User: What is the target, and where does the binder sit?

Expert: The target is a bacterial DUF2958 domain-containing protein. The binder, a nanobody, is modelled against strands bearing aromatic and acidic side chains, along with a neighbouring helix and loops. Every structure and binding outcome here comes from computation rather than experiment.

User: Here are the sequences, numbered sequentially along each chain rather than by an antibody scheme.

Target: MTVNDLEVSTFQKRPCYRYIRTADKLPALGSGARVARVKLFDPCSGWTWYLAEYDPETRQAYGVVVGKETEQGYFDMGELVSHRSNGFGLPIERDLHWTPCPLSEIAGAS

Starting binder: QVQLQESGGGLVQPGGSLRLSCAASGTNSGLYTAGWYRQAPGKERELVASIGFLGRTKYAESVEGRFTISRDNVKNTLYLQMNSLKPEDTAMYYCRDEFTRSWGQGTQVTVSS

Predicted structure:
């Protein structure tokens, strides 16, 4: 599985990086993975996407999305990669210090 | 599970307009990422328009410039404004919550003189 179909993020005052890397070991959609291996966030809105599964062919991911509410579901990496905030045009960022953890710790599942 | 109910279909003359609505309800009723699909008799279901978490919209080439997808997060309702309708737009139109991959029951649109 290749994860190199996503655009390299270039952000002022930060090194270039990929949103998803081969080393992330993101399993395919439908695998049942329950570990958030990648954390992406919008620095302007605070919306956050935690990825547990990813299909590089369709660019679809599964995981937890934290916005107005916290929910699990499918989302489009094409949208996230292309997003730029109003004003300064800031991209979605990858949390470079993220350590994989169970989705249940994020969703607040008791 | 989200429950989706489409409305607004009907019979319209070529060149006319219709506005479809899809009301969402249930425990996960956000329509945070959603789309409209259509299926004409004897054809496969195809994506017509979609809207994502961040408001990014996509349209099938056949409807771009004529159809507009929009969303009202207060009412949990997805819309499809269909202008300049053509006979080839005749189909059953379905709402889909892409986040949960749930379907509505559909509403019929018929464009005929």
């Amino acid at each position: 599985m290749t994860v190199n179909d996503l655009e390299v993020s270039t952000f002022q005052k930060r090194p270039c990086y990929r949103y998803i890397r081969t080393a992330d070991k993101l399993p395919a959609l439908g695998s049942g993975a329950r570990v958030a291996r990648v954390k992406l966030f919008d620095p302007c809105s605070g919306w956050t996407w935690y990825l547990a599964e990813y299909d590089p062919e369709t660019r679809q991911a599964y995981g937890v999305v934290v916005g107005k509410e916290t929910e699990q579901g499918y989302f489009d990496m094409g949208e996230l990669v292309s997003h730029r905030s109003n004003g300064f045009g800031l991209p979605i960022e990858r949390d470079l210090h993220w350590t994989p953890c169970p989705l249940s710790e994020i969703a607040g599942a008791s | 599970q989200v429950q989706l109910q489409e409305s607004g279909g009907g019979l319209v003359q070529p060149g006319g307009s219709l506005r479809l609505s899809c009301a969402a309800s249930g425990t996960n009723s956000g329509l945070y990422t959603a789309g409209w699909y259509r299926q004409a008799p004897g054809k496969e279901r195809e994506l017509v328009a979609s809207i994502g978490f961040l408001g990014r919209t996509k349209y099938a080439e056949s409807v771009e410039g004529r159809f507009t997808i929009s969303r009202d997060n207060v009412k949990n309702t997805l819309y499809l404004q269909m202008n300049s309708l053509k006979p080839e737009d005749t189909a059953m139109y379905y709402c889909r919550d892409e986040f949960t991959r749930s379907w509505g029951q559909g509403t019929q649109v018929t464009v005929s003189s």

How do they meet?

Expert: In the binder's CDR2, F53 lies against target W47, V65 and F75, and L54 against target W49, E79 and H83. Both hydrogen-bond to E79 through their backbones. Binder R56 also meets E79, and binder K58 pairs with target D76. In CDR3, F99 covers target V65 and E71 to G73, while R101 rests on target Y74. Each step starts from the best design so far, the parent.

User: In what direction, if any, would T100K move binding?

Expert: Upward, by prediction. In CDR3, T100 has no steady target contact, whereas lysine forms a salt bridge with target E71. Its reach and positive charge probably explain the gain. This design becomes the parent.

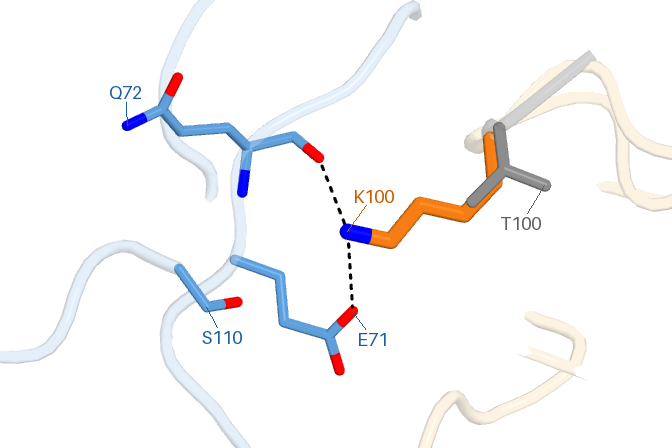
T100K, with the old side chain gray, the new one orange, and target E71, Q72 and S110 blue. These views use one predicted model apiece and draw its polar contacts as dashes; only those that persist from model to model count as bonds in the text.

User: Do Y32D, L54M and R101K together improve complementarity at the interface?

Expert: No, predicted binding is about unchanged. In CDR1, aspartate only grazes target W47, where Y32 lay against it. Methionine keeps the contacts of binder L54, lysine keeps those of R101, and binder S29 gains a hydrogen bond to target E71. Losses and gains may offset each other. The parent stays.

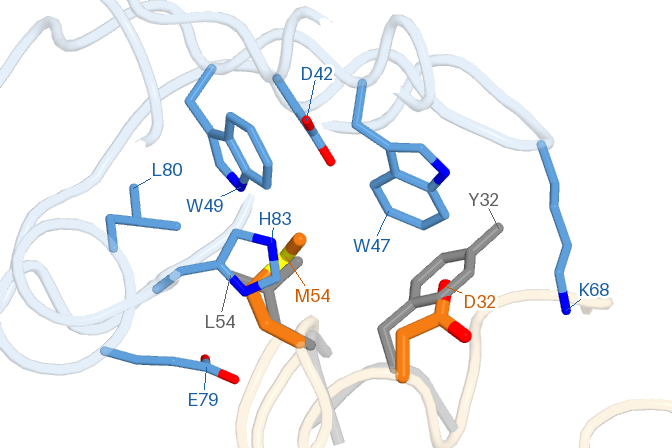
L54M and Y32D, with target W47, W49, E79 and H83.

User: Would ordering G30P, F99V and R101Q give me a better binder than I have now?

Expert: No, a worse binder is predicted. It cannot be placed reliably on the target, so its contacts are unknown. In the parent, CDR1's G30 has no steady partner, while F99 and R101 both meet the target's strands. This step alone cannot apportion blame, and none of its replacements is kept.

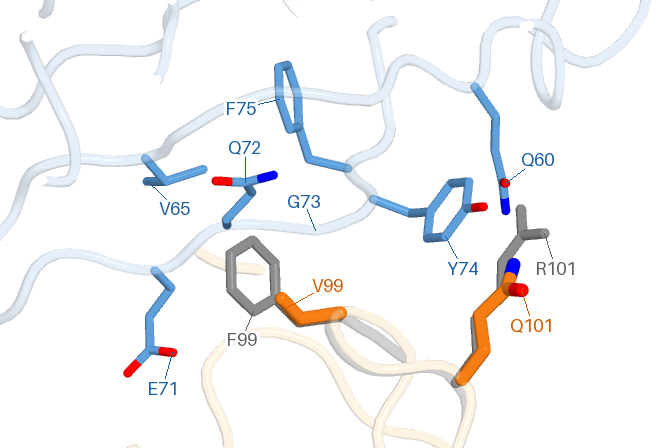
F99V and R101Q, with target V65 and E71 through F75.

User: Could S29A weaken the interaction?

Expert: Unlikely; it is predicted to stay similar. Neither serine nor alanine at this CDR1 position holds a target contact, so the hydroxyl seems dispensable here. The parent keeps S29.

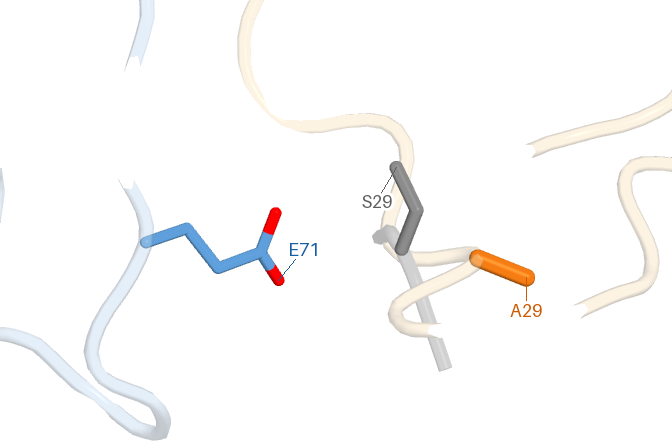
S29A, with target E71.

User: Summarise the binding consequence of the Y32F, K100T and R101G variant.

Expert: Greatly reduced binding is predicted, with no dependable bound arrangement. The replacements remove the hydroxyl from the ring beside target W47, the lysine paired with target E71, and the side chain on target Y74. Undoing T100K plausibly contributes, and glycine may loosen CDR3, but the effects are not separated. The parent stands.

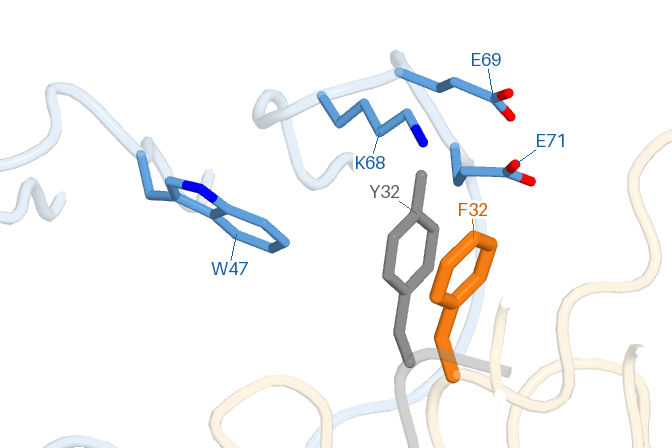
Y32F, with target W47, K68, E69 and E71.

User: What would you expect if F99V alone were applied and tested?

Expert: Expect weaker binding, likely. Binder F99 spreads across target V65 and E71 to Y74, and its backbone hydrogen-bonds to that of Y74. The valine variant has no reliable placement; a short, branched side chain probably cannot cover that surface. This replacement could suffice to explain the earlier loss alongside G30P and R101Q. F99 stays.

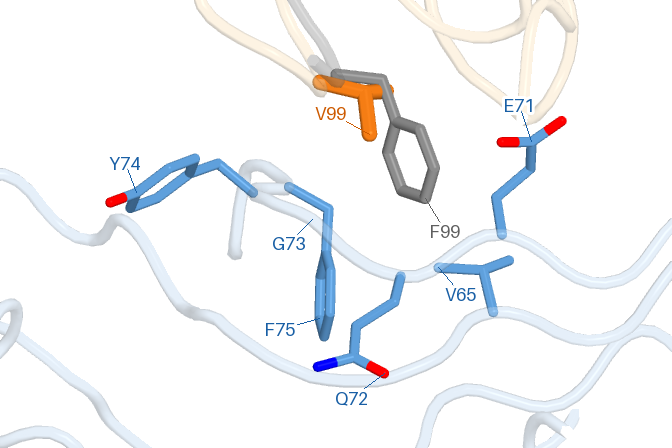
F99V, with target V65 and E71 through F75.

User: Which way, if any, would R101Q alone move binding?

Expert: Neither way; predicted binding stays put. Glutamine leans on target Y74 as arginine does, suggesting that this contact needs no positive charge. The parent keeps R101.

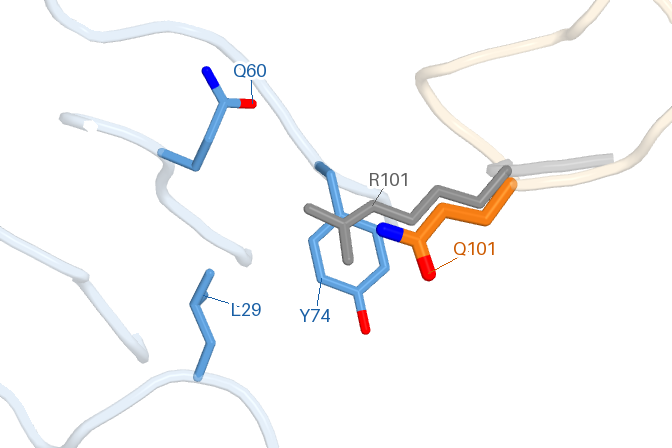
R101Q, with target L29, Q60 and Y74.

User: Do Y32K, L54F and R56T improve the fit to the target?

Expert: Yes, predicted binding improves greatly. Binder F54 keeps leucine's contacts with target W49, E79 and H83 and also reaches L80, so the larger ring may fill this patch better. Other contacts disappear: binder position 32 leaves target W47, position 56 leaves target E79 and S82, and binder K100 loses its salt bridge. F54 is a tempting explanation, but no variant isolates it. All three replacements enter the new parent.

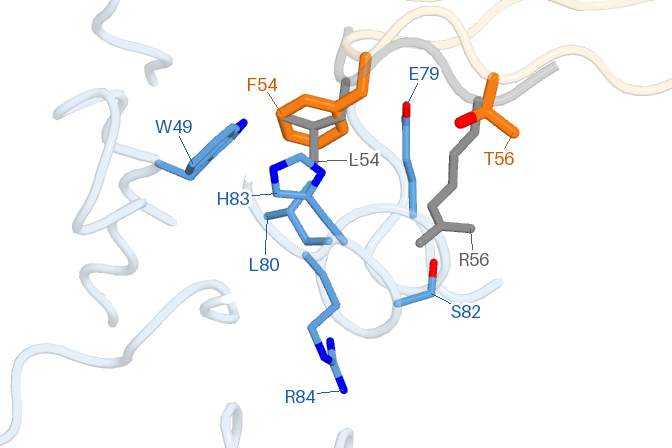
L54F and R56T, with target W49, E79, L80, S82 and H83.

User: Would ordering T33G give me a better binder?

Expert: Yes, a better binder is predicted. Neither residue at this CDR1 position contacts the target steadily, but other contacts shift. Binder N28 gains a hydrogen bond to target E69, binder K32 settles against target W47, and the backbone of binder G55 bonds to target E79, while binder F53 leaves target V65. Glycine may give the loops room to reseat. This becomes the parent.

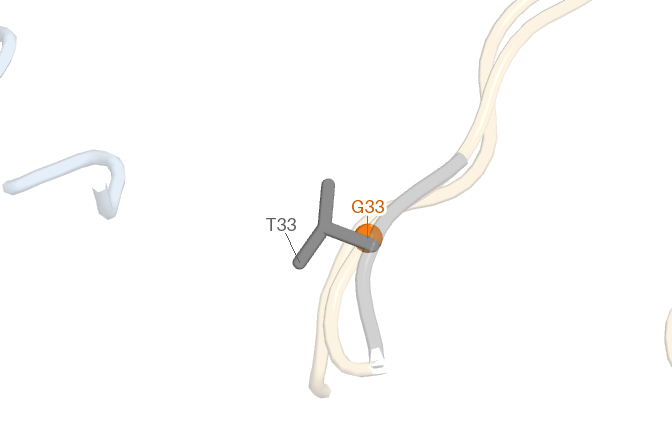
T33G, with no target residue near enough to draw.

User: Could F99K weaken the interaction?

Expert: Yes, it is predicted to weaken it greatly. Lysine keeps the backbone bond to target Y74, still touches G73 and forms a salt bridge with E71, but loses the ring's contact with V65 and Q72. The parent's own salt bridge from K32 to target E71 disappears, as do contacts from binder G55 and T56 to target E79. A charge pair apparently cannot replace the ring's coverage. The parent stays.

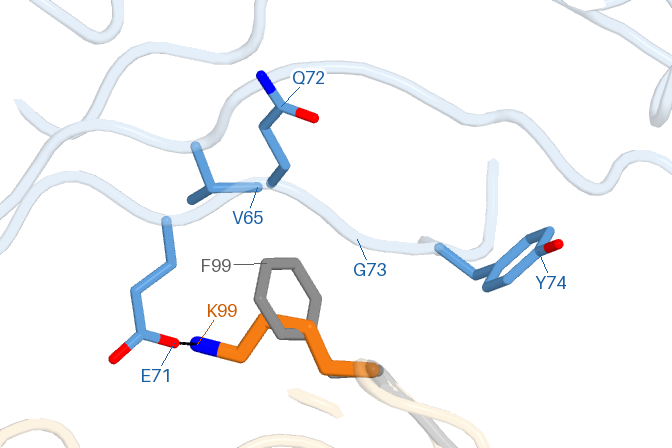
F99K, with target V65 and E71 through Y74.

User: Summarise what N28S does to binding.

Expert: Essentially unaltered binding is predicted. Serine preserves this CDR1 position's hydrogen bond to target E69, and the additional contact that asparagine makes there seems to matter little. N28 is retained.

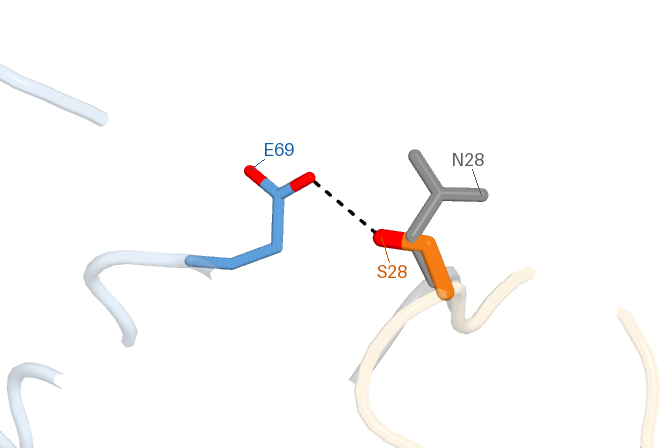
N28S, with target E69.

User: What would you expect from G52N, T56D and R101A together?

Expert: Expect weaker binding, probably. In CDR2, N52 meets target E79 more fully than glycine does, but D56 loses threonine's hydrogen bonds to it, and the backbone bonds from binder F53 and F54 go too. Binder N28 also loses its bond to target E69, although K100 regains target E71 and A101 still touches target Y74. Repulsion between aspartate and E79, or crowding by asparagine, could be responsible. None is carried forward.

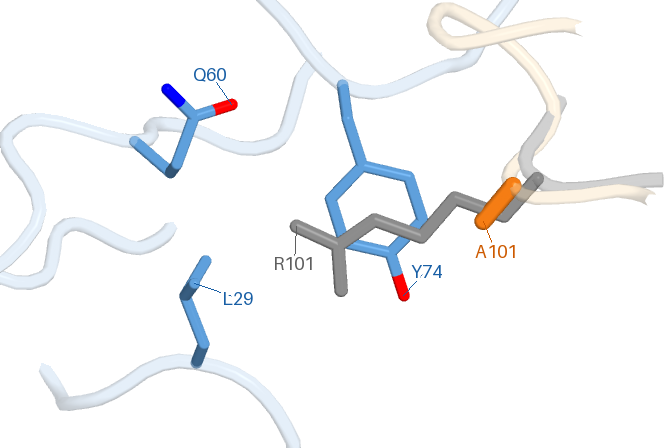
R101A, with target L29, Q60 and Y74.

User: In what direction, if any, would G30I move binding?

Expert: No direction; computed binding holds about level. Neither residue at binder position 30 engages the target steadily. Binder N28 loses its hydrogen bond to target E69 and binder S29 its contact there, suggesting that this edge contributes little. The parent is unchanged.

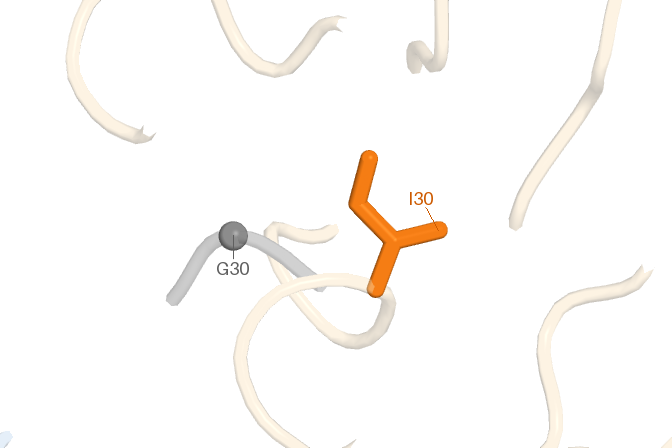
G30I, with the old binder laid onto the new pose and no target residue near enough to draw.

User: Does T56V improve complementarity?

Expert: No, predicted binding is about the same. Valine resembles threonine in shape but lacks its hydroxyl, and only brushes target E79. The hydrogen bonds to E79 from binder positions 55 and 56 vanish, so they appear dispensable. The parent keeps T56.

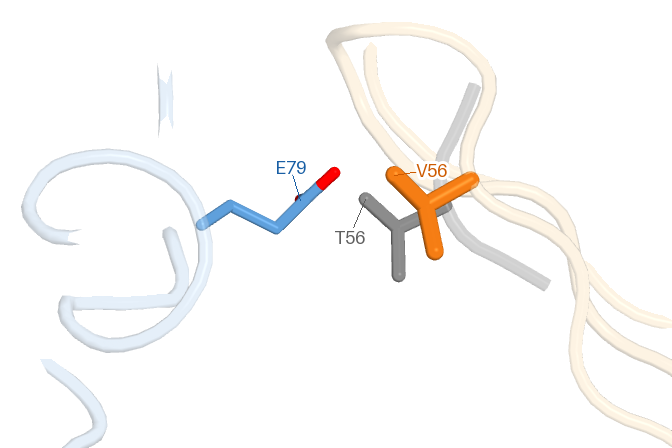
T56V, with target E79.

User: Would ordering F99Y give me a better binder?

Expert: No, a far worse one is predicted. Tyrosine keeps the ring's contacts, lies against target Y74 too, and adds hydrogen bonds to the backbone of target E71 and G73. Only the contact from binder S29 to target E69 is lost, so the contacts do not explain the drop. Burying a hydroxyl may cost more than those bonds repay. F99 stays.

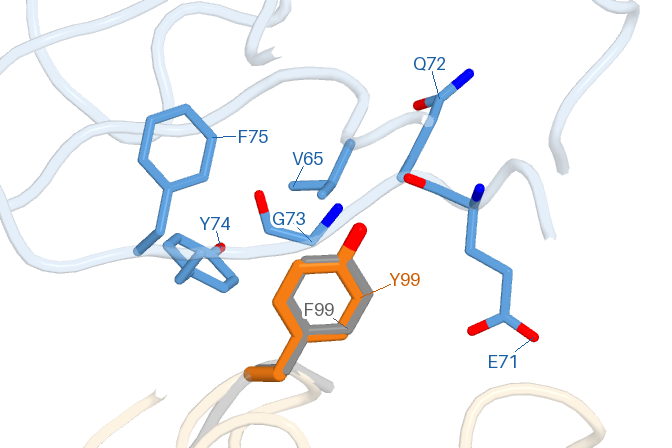
F99Y, with target V65 and E71 through F75.

User: Could N28L, F54I and G55P weaken the interaction?

Expert: Yes, a large loss is predicted. Binder L28 gives up the hydrogen bond to target E69 and merely skims E71. Binder I54 retains target E79 and H83 but loses W49 and L80. Proline, lacking a backbone NH, loses the bond from binder G55 to E79. Since that bond also disappears harmlessly with T56V, the missing ring or a distorted loop seems a likelier cause, though neither is isolated. The parent stands.

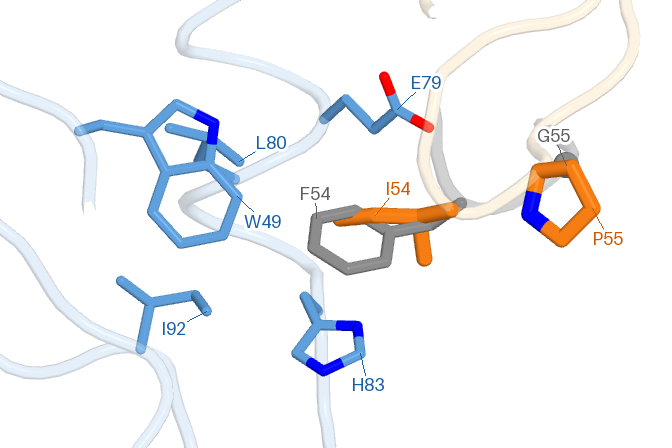
F54I and G55P, with target W49, E79, L80, H83 and I92.

User: Which design is best overall?

Expert: The one carrying Y32K, T33G, L54F, R56T and T100K, which is predicted to bind far better than the start. In its confidently modelled interface, binder K32 lies against target W47 and V65 and pairs with E71, while binder K100 hydrogen-bonds to the backbone of target Q72.

Final binder: QVQLQESGGGLVQPGGSLRLSCAASGTNSGLKGAGWYRQAPGKERELVASIGFFGTTKYAESVEGRFTISRDNVKNTLYLQMNSLKPEDTAMYYCRDEFKRSWGQGTQVTVSS

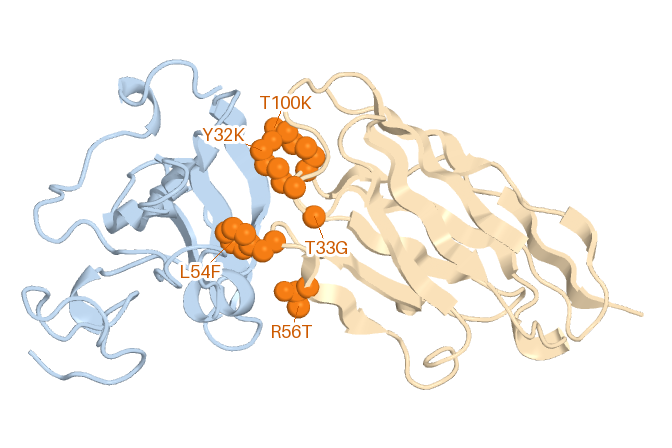
The whole final complex, with the target pale blue, the binder pale orange, and side chains that differ from the start as orange spheres.

User: What does this target want from a binder?

Expert: The predictions favor aromatic coverage with backbone hydrogen bonds alongside. The clearest preference is phenylalanine at binder position 99, over target V65 and E71 to G73; valine, lysine and even tyrosine all fare worse. In CDR2, F53 and F54 cover target W47, W49, L80 and H83 while their backbones engage E79, though F53 is never varied and F54 arrives with other replacements.

They also favor lysine at binder position 100 and glycine at 33, which seems to act indirectly. Lysine at 32 plausibly suits target E71. Binder positions 28, 29, 30, 56 and 101 each tolerate a single replacement without gain.

Beyond keeping F99, the predictions argue against combinations that put acidic charge, extra bulk or proline into CDR2 beside target E79, or that strip both K100 and R101 from CDR3. An added hydrogen bond or salt bridge does not by itself mean stronger predicted binding.